Q: How does a small protein grip a surface crowded with arginines and glutamines, whose charged and polar groups are already well served by water?

A: It has to replace that water with well-placed partners. That is the problem at this site on a DNA-binding XRE family transcriptional regulator from Curtobacterium. Every structure and effect here is computed, not measured, with outcomes resting on a model's assessment of the interface.

Q: Here is the target: MASNSVYSLAQLGAALKTARLKRGQTQAAIADLAGVQRQWLVQLENGRLPNPSLQKVFAVVETLGLTLALADDDDGADVR

And here is the starting minibinder, 86 residues long: MSEEELEEERLRRELAFEEAYSAADEIVRRDLVRELAPRIGRRRAAELVNAVLLQIDPDDFESAGSFEELVRELEREVRRILRRLQ

In silico complex, binder last:
């Protein structure tokens, strides 16, 4: 399974939407399971929430069966 | 029609509505931000329209008979809310 690098809330929202659609899941179903409002999820996916709650973001990520990982663009072997 | 086929059709309809609503949301946002920007600036117009759209329940628009009707009904509701805020 390929991972997606995200560098912004807009990219995160798009990645979550893509993942949800690949799994055939509706915004209503995911919002219900994650404990968020449907319109909140709509706006998250569209990159329109300037300061979304990280707890709510993680709930959506977990509900989709995804993992967020921190990756260092600088390989650990090339520490500056 | 089998139970599985009925569920697949319901899911297809829900996903189609989600895409239609997302597209309508974008059209309404762009139209209203453009309309408001001369009066209050683009940044404040975007903030206001986004806040109003956040209050709207997409489920209230599932009965729209066409995409054009969906856009029209959504814009009408956003304008109604905007008038009360002024």
């Amino acid at each position: 399974m390929a991972s997606n690098s995200v560098y912004s809330l807009a990219q995160l929202g798009a990645a979550l939407k893509t993942a949800r659609l690949k799994r055939g899941q509706t915004q209503a179903a995911i919002a219900d399971l994650a404990g968020v409002q449907r319109q909140w999820l709509v706006q998250l996916e569209n990159g329109r929430l300037p300061n979304p709650s990280l707890q709510k973001v993680f709930a959506v990520v977990e509900t989709l069966g995804l993992t967020l990982a921190l990756a260092d663009d600088d390989d650990g072997a090339d520490v500056r | 029609m089998s139970e599985e086929e009925l569920e697949e059709e319901r899911l297809r309809r829900e996903l189609a509505f989600e895409e239609a609503y997302s597209a309508a949301d974008e059209i309404v946002r762009r139209d209203l931000v453009r309309e408001l920007a001369p009066r209050i600036g683009r940044r404040r117009a975007a903030e206001l329209v986004n806040a109003v759209l956040l209050q709207i329940d997409p489920d209230d628009f599932e009965s729209a008979g066409s995409f054009e009707e969906l856009v029209r009904e959504l814009e009408r509701e956003v304008r109604r809310i905007l008038r009360r805020l002024q």

How do they meet?

A: The binder's first helix sets Glu18, Glu19 and Asp25 against target Arg20, Lys17 and Arg48, respectively. Its second helix rests Leu54 against target Gln39, Trp40, Gln43 and Leu49, and the following loop meets target Arg38. Each mutant is compared with its parent, the best design so far.

Q: Does N50D make this binder stickier to the target?

A: Yes, it is predicted to be stickier. In the second helix, Asn50 only grazes target Arg48. Asp50 forms a salt bridge with it, and also lies against target Gln43, hydrogen bonding to it through the binder's backbone. Pairing opposite charges plausibly helps, though other contacts shift too: target Arg38 trades binder Glu62 for Glu18. This mutant becomes the parent.

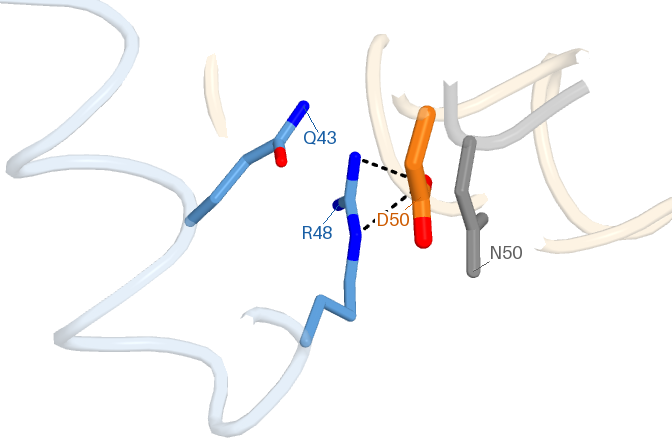
N50D beside target Gln43 and Arg48, with the old side chain gray, the new one orange and target residues blue. Here and below, any dashes link polar atoms that lie close in one sampled model; the description keeps to bonds found in a majority of the models.

Q: Does Y21R sacrifice binding strength?

A: Yes, a great deal of predicted strength is lost. Tyr21, in the first helix, lightly touches target Gln39, whereas the arginine mutant cannot be placed reliably. That light contact hardly explains the loss, though an arginine-rich site may repel another positive charge. Tyr21 stays.

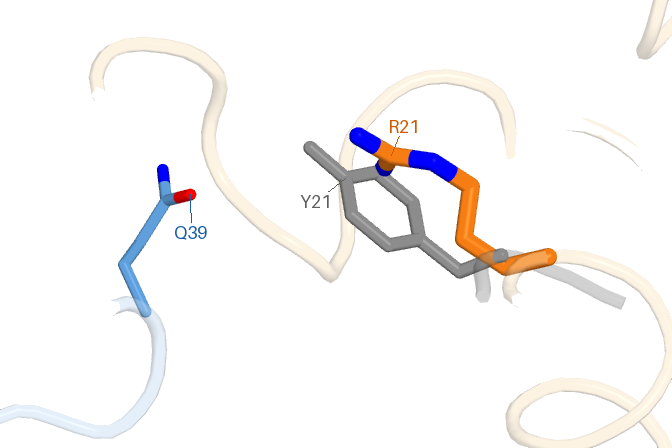
Y21R with target Gln39.

Q: What happens to binding when the binder carries D57E?

A: It probably stays level. Asp57, in the loop, has no steady partner on the target, and the longer glutamate just brushes target Arg38 and Gln39, apparently too lightly to matter. The parent keeps Asp57.

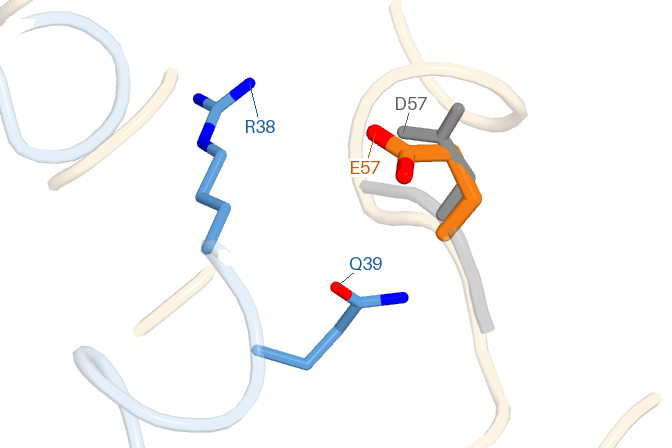
D57E with target Arg38 and Gln39.

Q: Would the P58Y mutant bind better or worse than the parent?

A: Neither; the prediction is about the same. The loop's Pro58 rests against target Arg38, and tyrosine keeps that contact while reaching target Val42. Polar contacts elsewhere are both gained and lost, so the changes may cancel. Pro58 is retained.

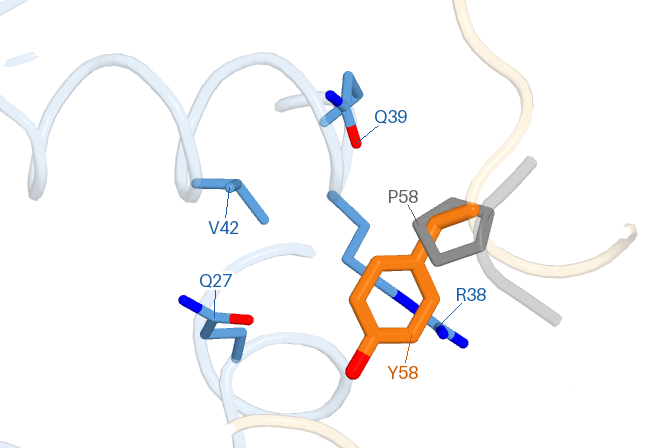
P58Y with target Gln27, Arg38, Gln39 and Val42.

Q: Does L15H make the binder stickier?

A: No, less sticky in the model. Leu15, in the first helix, sits against target Thr26. Histidine keeps that contact, adds target Gln25 and hydrogen bonds to the backbone of target Gly24. However, binder Glu18 loses its links to target Ala28 and Arg38, which may outweigh the additions. Leu15 stays.

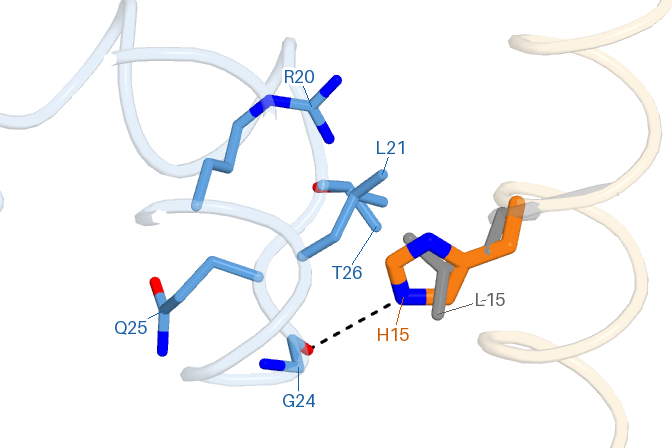
L15H with target Arg20, Leu21, Gly24, Gln25 and Thr26.

Q: Does E18A sacrifice binding strength?

A: Yes, predicted strength falls sharply. Binder Glu18 forms salt bridges with target Arg20 and Arg38, lies against Thr26 and Gln27, and hydrogen bonds to the backbone of Gln27 and Ala28. Alanine's methyl group can supply none of those polar interactions, and the mutant has no dependable bound arrangement.

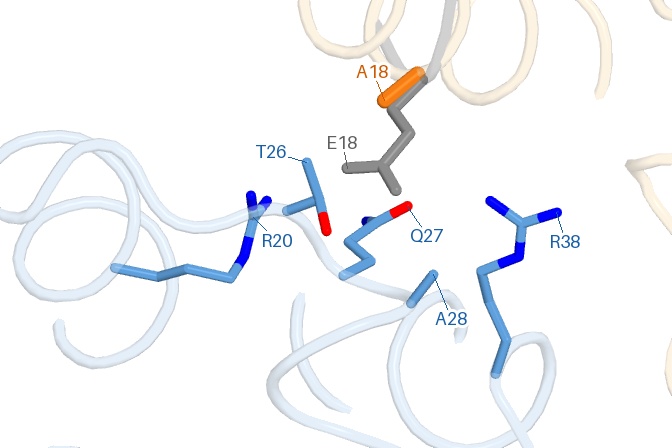
E18A laid onto the parent's pose, with target Arg20, Thr26, Gln27, Ala28 and Arg38.

Q: What happens to binding with E18Q?

A: It probably deteriorates. Glutamine has roughly glutamate's shape and can hydrogen bond, but lacks the charge for salt bridges to target Arg20 and Arg38. That suggests the charge matters, although the mutant's placement is too uncertain to describe its contacts.

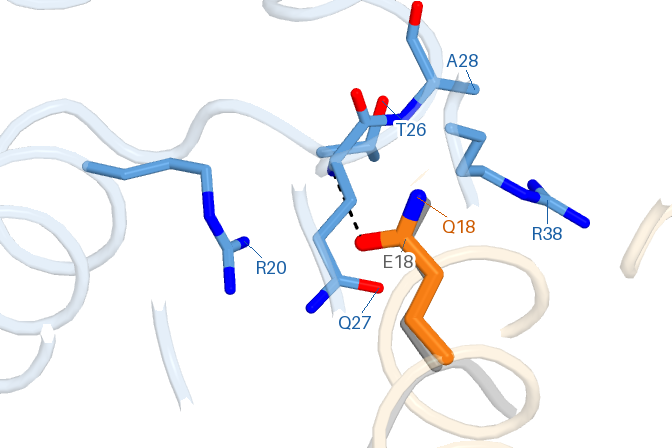
E18Q with target Arg20, Thr26, Gln27, Ala28 and Arg38.

Q: Would D25E bind better or worse than the parent?

A: Worse, by the prediction. Asp25, in the first helix, hydrogen bonds to target Gln39 and pairs with Arg48. Glutamate keeps the salt bridge but bonds to target Gln43 instead, while binder Glu18 loses target Ala28 and Arg38. The extra length may nudge the helix out of position. The parent is unchanged.

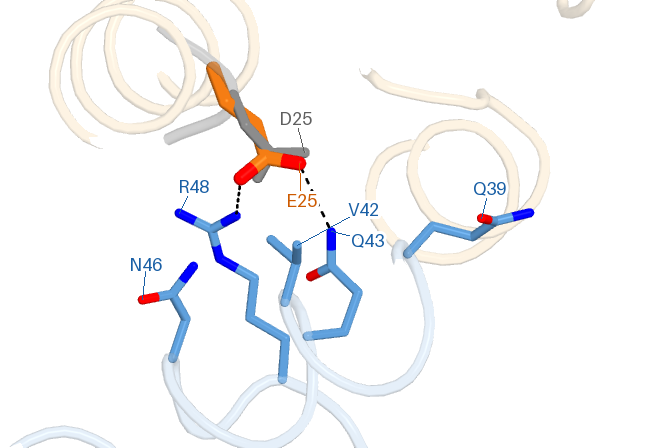
D25E with target Gln39, Val42, Gln43, Asn46 and Arg48.

Q: Does E18S make the binder stickier?

A: No, it is expected to be less sticky. Serine still touches target Gln27, but glutamate's salt bridges and hydrogen bonds to the target backbone are gone. A small neutral hydroxyl seems a poor substitute for a carboxylate here.

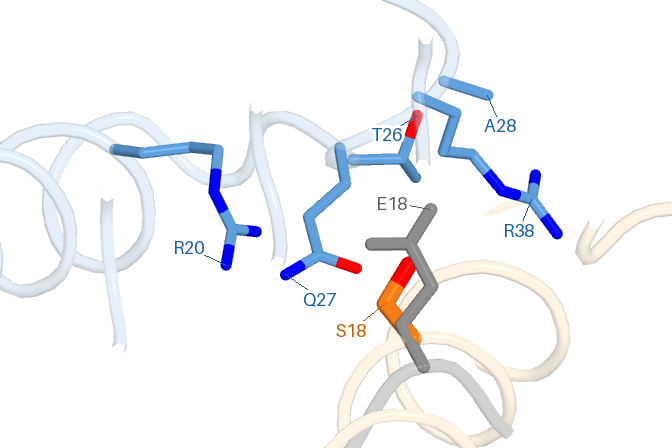
E18S with target Arg20, Thr26, Gln27, Ala28 and Arg38.

Q: Does E18R sacrifice binding strength?

A: Yes, the computed loss is large, and no trustworthy pose emerges. A bulky positive side chain replaces the acid that pairs with target Arg20 and Arg38, presumably turning attraction into repulsion. The parent still carries only N50D.

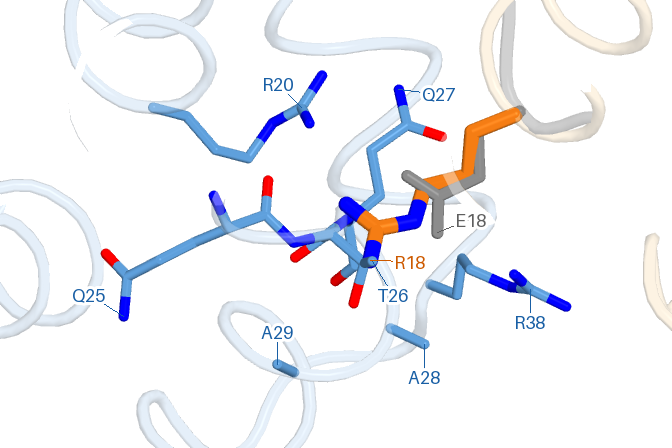
E18R laid onto the parent's pose, with target residues including Arg20, Gln27 and Arg38.

Q: What happens to binding with E18D?

A: It probably improves, and by a lot. Aspartate keeps the salt bridges to target Arg20 and Arg38 and the hydrogen bond to Gln27's backbone, while giving up target Thr26 and Ala28. Nearby, binder Phe17 now leans on target Arg38, and binder Tyr21 packs and hydrogen bonds with target Gln39, though binder Glu26 loses its bridge to target Arg48. The same charge on a shorter side chain may draw this part of the helix closer. E18D joins N50D in the parent.

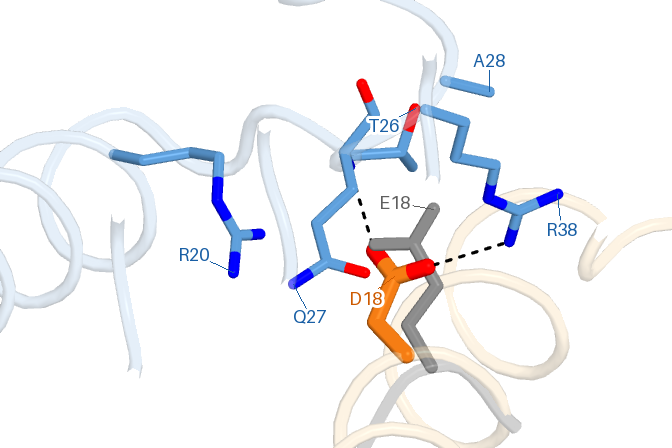
E18D with target Arg20, Thr26, Gln27, Ala28 and Arg38.

Q: Would D50E bind better or worse than this parent?

A: Far worse, in the model. Glu50 touches target Arg48 but lacks Asp50's salt bridge to it and the backbone hydrogen bond to target Gln43. Binder Tyr21 and Asp25 also lose their hydrogen bonds to target Gln39. With charge unchanged, the longer reach is the likely trouble. Asp50 stays.

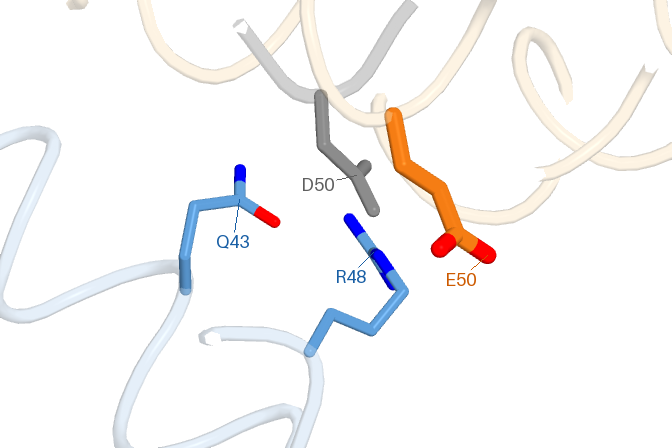
D50E with target Gln43 and Arg48.

Q: Does L53F make the binder stickier?

A: No, it is predicted to be about equally sticky. Leu53, in the second helix, skims target Gln39, Gln43 and Arg48. Phenylalanine settles against Gln39 with no changes elsewhere, so there seems to be room for a ring but little reward. Leu53 is kept.

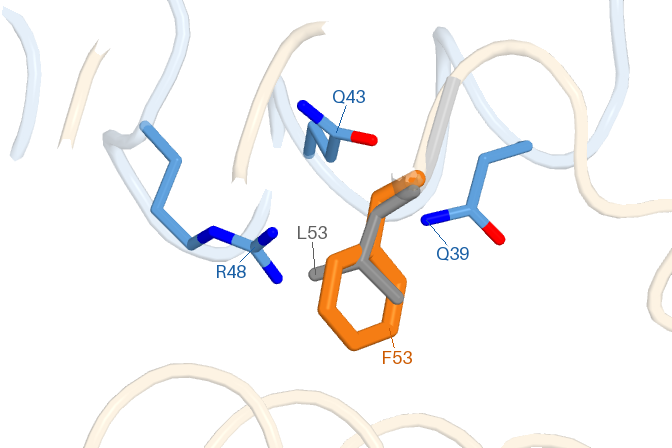
L53F with target Gln39, Gln43 and Arg48.

Q: Does L11K sacrifice binding strength?

A: Yes, modelled strength drops. Leu11, in the first helix, grazes target Gly24 and Thr26. Lysine hydrogen bonds to Gly24's backbone, and binder Glu26 regains target Arg48, but binder Tyr21 loses its hold on target Gln39 and binder Ser22 its bond to target Gln27. The trade appears unfavorable, and Leu11 stays.

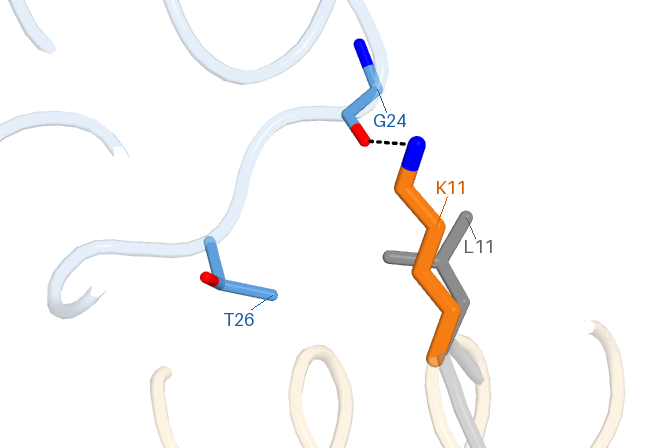
L11K with target Gly24 and Thr26.

Q: What happens to binding with F17L?

A: It probably deteriorates. The ring of Phe17, in the first helix, lies against target Arg38, which leucine scarcely reaches. Other contacts hold, suggesting that a broad aromatic surface suits this arginine better. Phe17 remains.

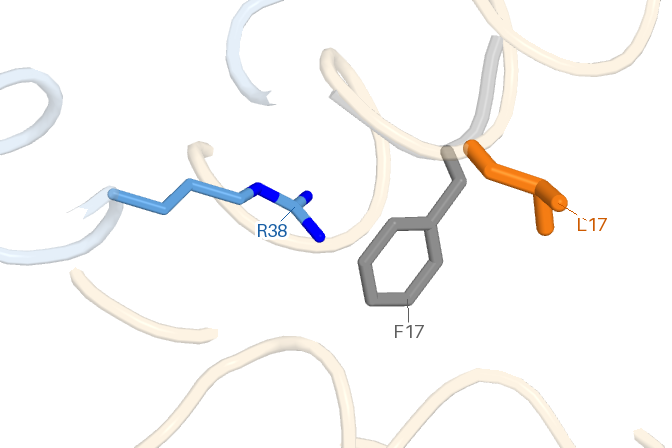
F17L with target Arg38.

Q: Would D25N bind better or worse than the parent?

A: Better, according to the prediction. Asparagine keeps the hydrogen bond to target Gln39 but gives up aspartate's contact with target Val42 and salt bridge with Arg48. That arginine also loses its bridge to binder Asp50 and pairs with binder Glu26, while the backbone of binder Ser22 bonds to target Asn46. Removing one of several neighboring acids may allow a better arrangement around Arg48. The substitution is carried forward.

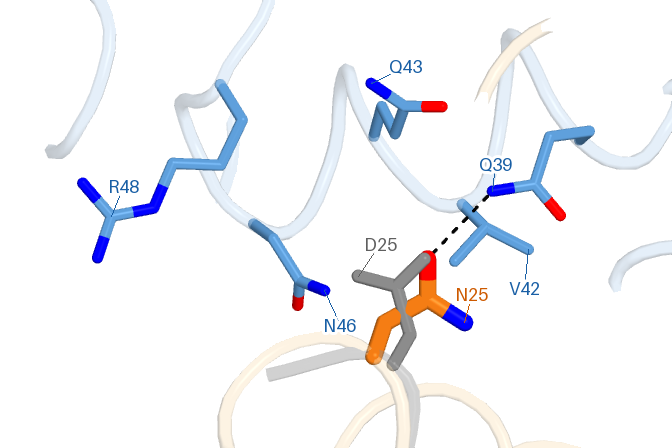
D25N with target Gln39, Val42, Gln43, Asn46 and Arg48.

Q: Which design comes out best overall?

A: E18D/D25N/N50D, which has a confidently modelled interface and is predicted to bind far better than the start. Its sequence is: MSEEELEEERLRRELAFDEAYSAANEIVRRDLVRELAPRIGRRRAAELVDAVLLQIDPDDFESAGSFEELVRELEREVRRILRRLQ

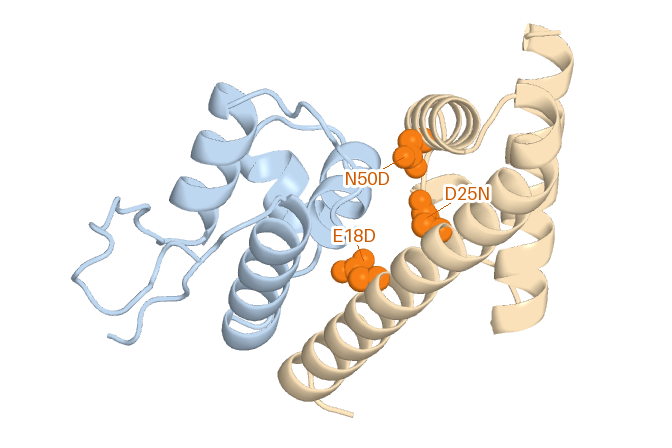
The whole final complex, with the target pale blue, the binder pale orange and the E18D/D25N/N50D side chains as orange spheres.

Q: So what does this target want from a binder?

A: Above all, the predictions favor a short acid at binder position 18, meeting target Arg20, Arg38 and the backbone of Gln27. Beside it they favor aromatic residues, with Phe17 on target Arg38 and Tyr21 on target Gln39. Position 25 does best with a short neutral amide. Position 50 does best with aspartate, although its salt bridge is absent from the final model and so may not be the whole reason. Binder Glu26 pairs with target Arg48, Asp59 and Glu62 pair with target Arg38, and Leu54 supplies nonpolar packing, but no substitution tests these.

The predictions argue against neutral or positive residues at binder position 18, arginine at 21, and glutamate at 25 or 50. Polar replacements for Leu11 and Leu15 fare worse despite adding a hydrogen bond, and larger side chains at 53, 57 and 58 bring no clear gain. What they favor is polar groups of suitable charge and length, placed so that their neighbors can also reach the target.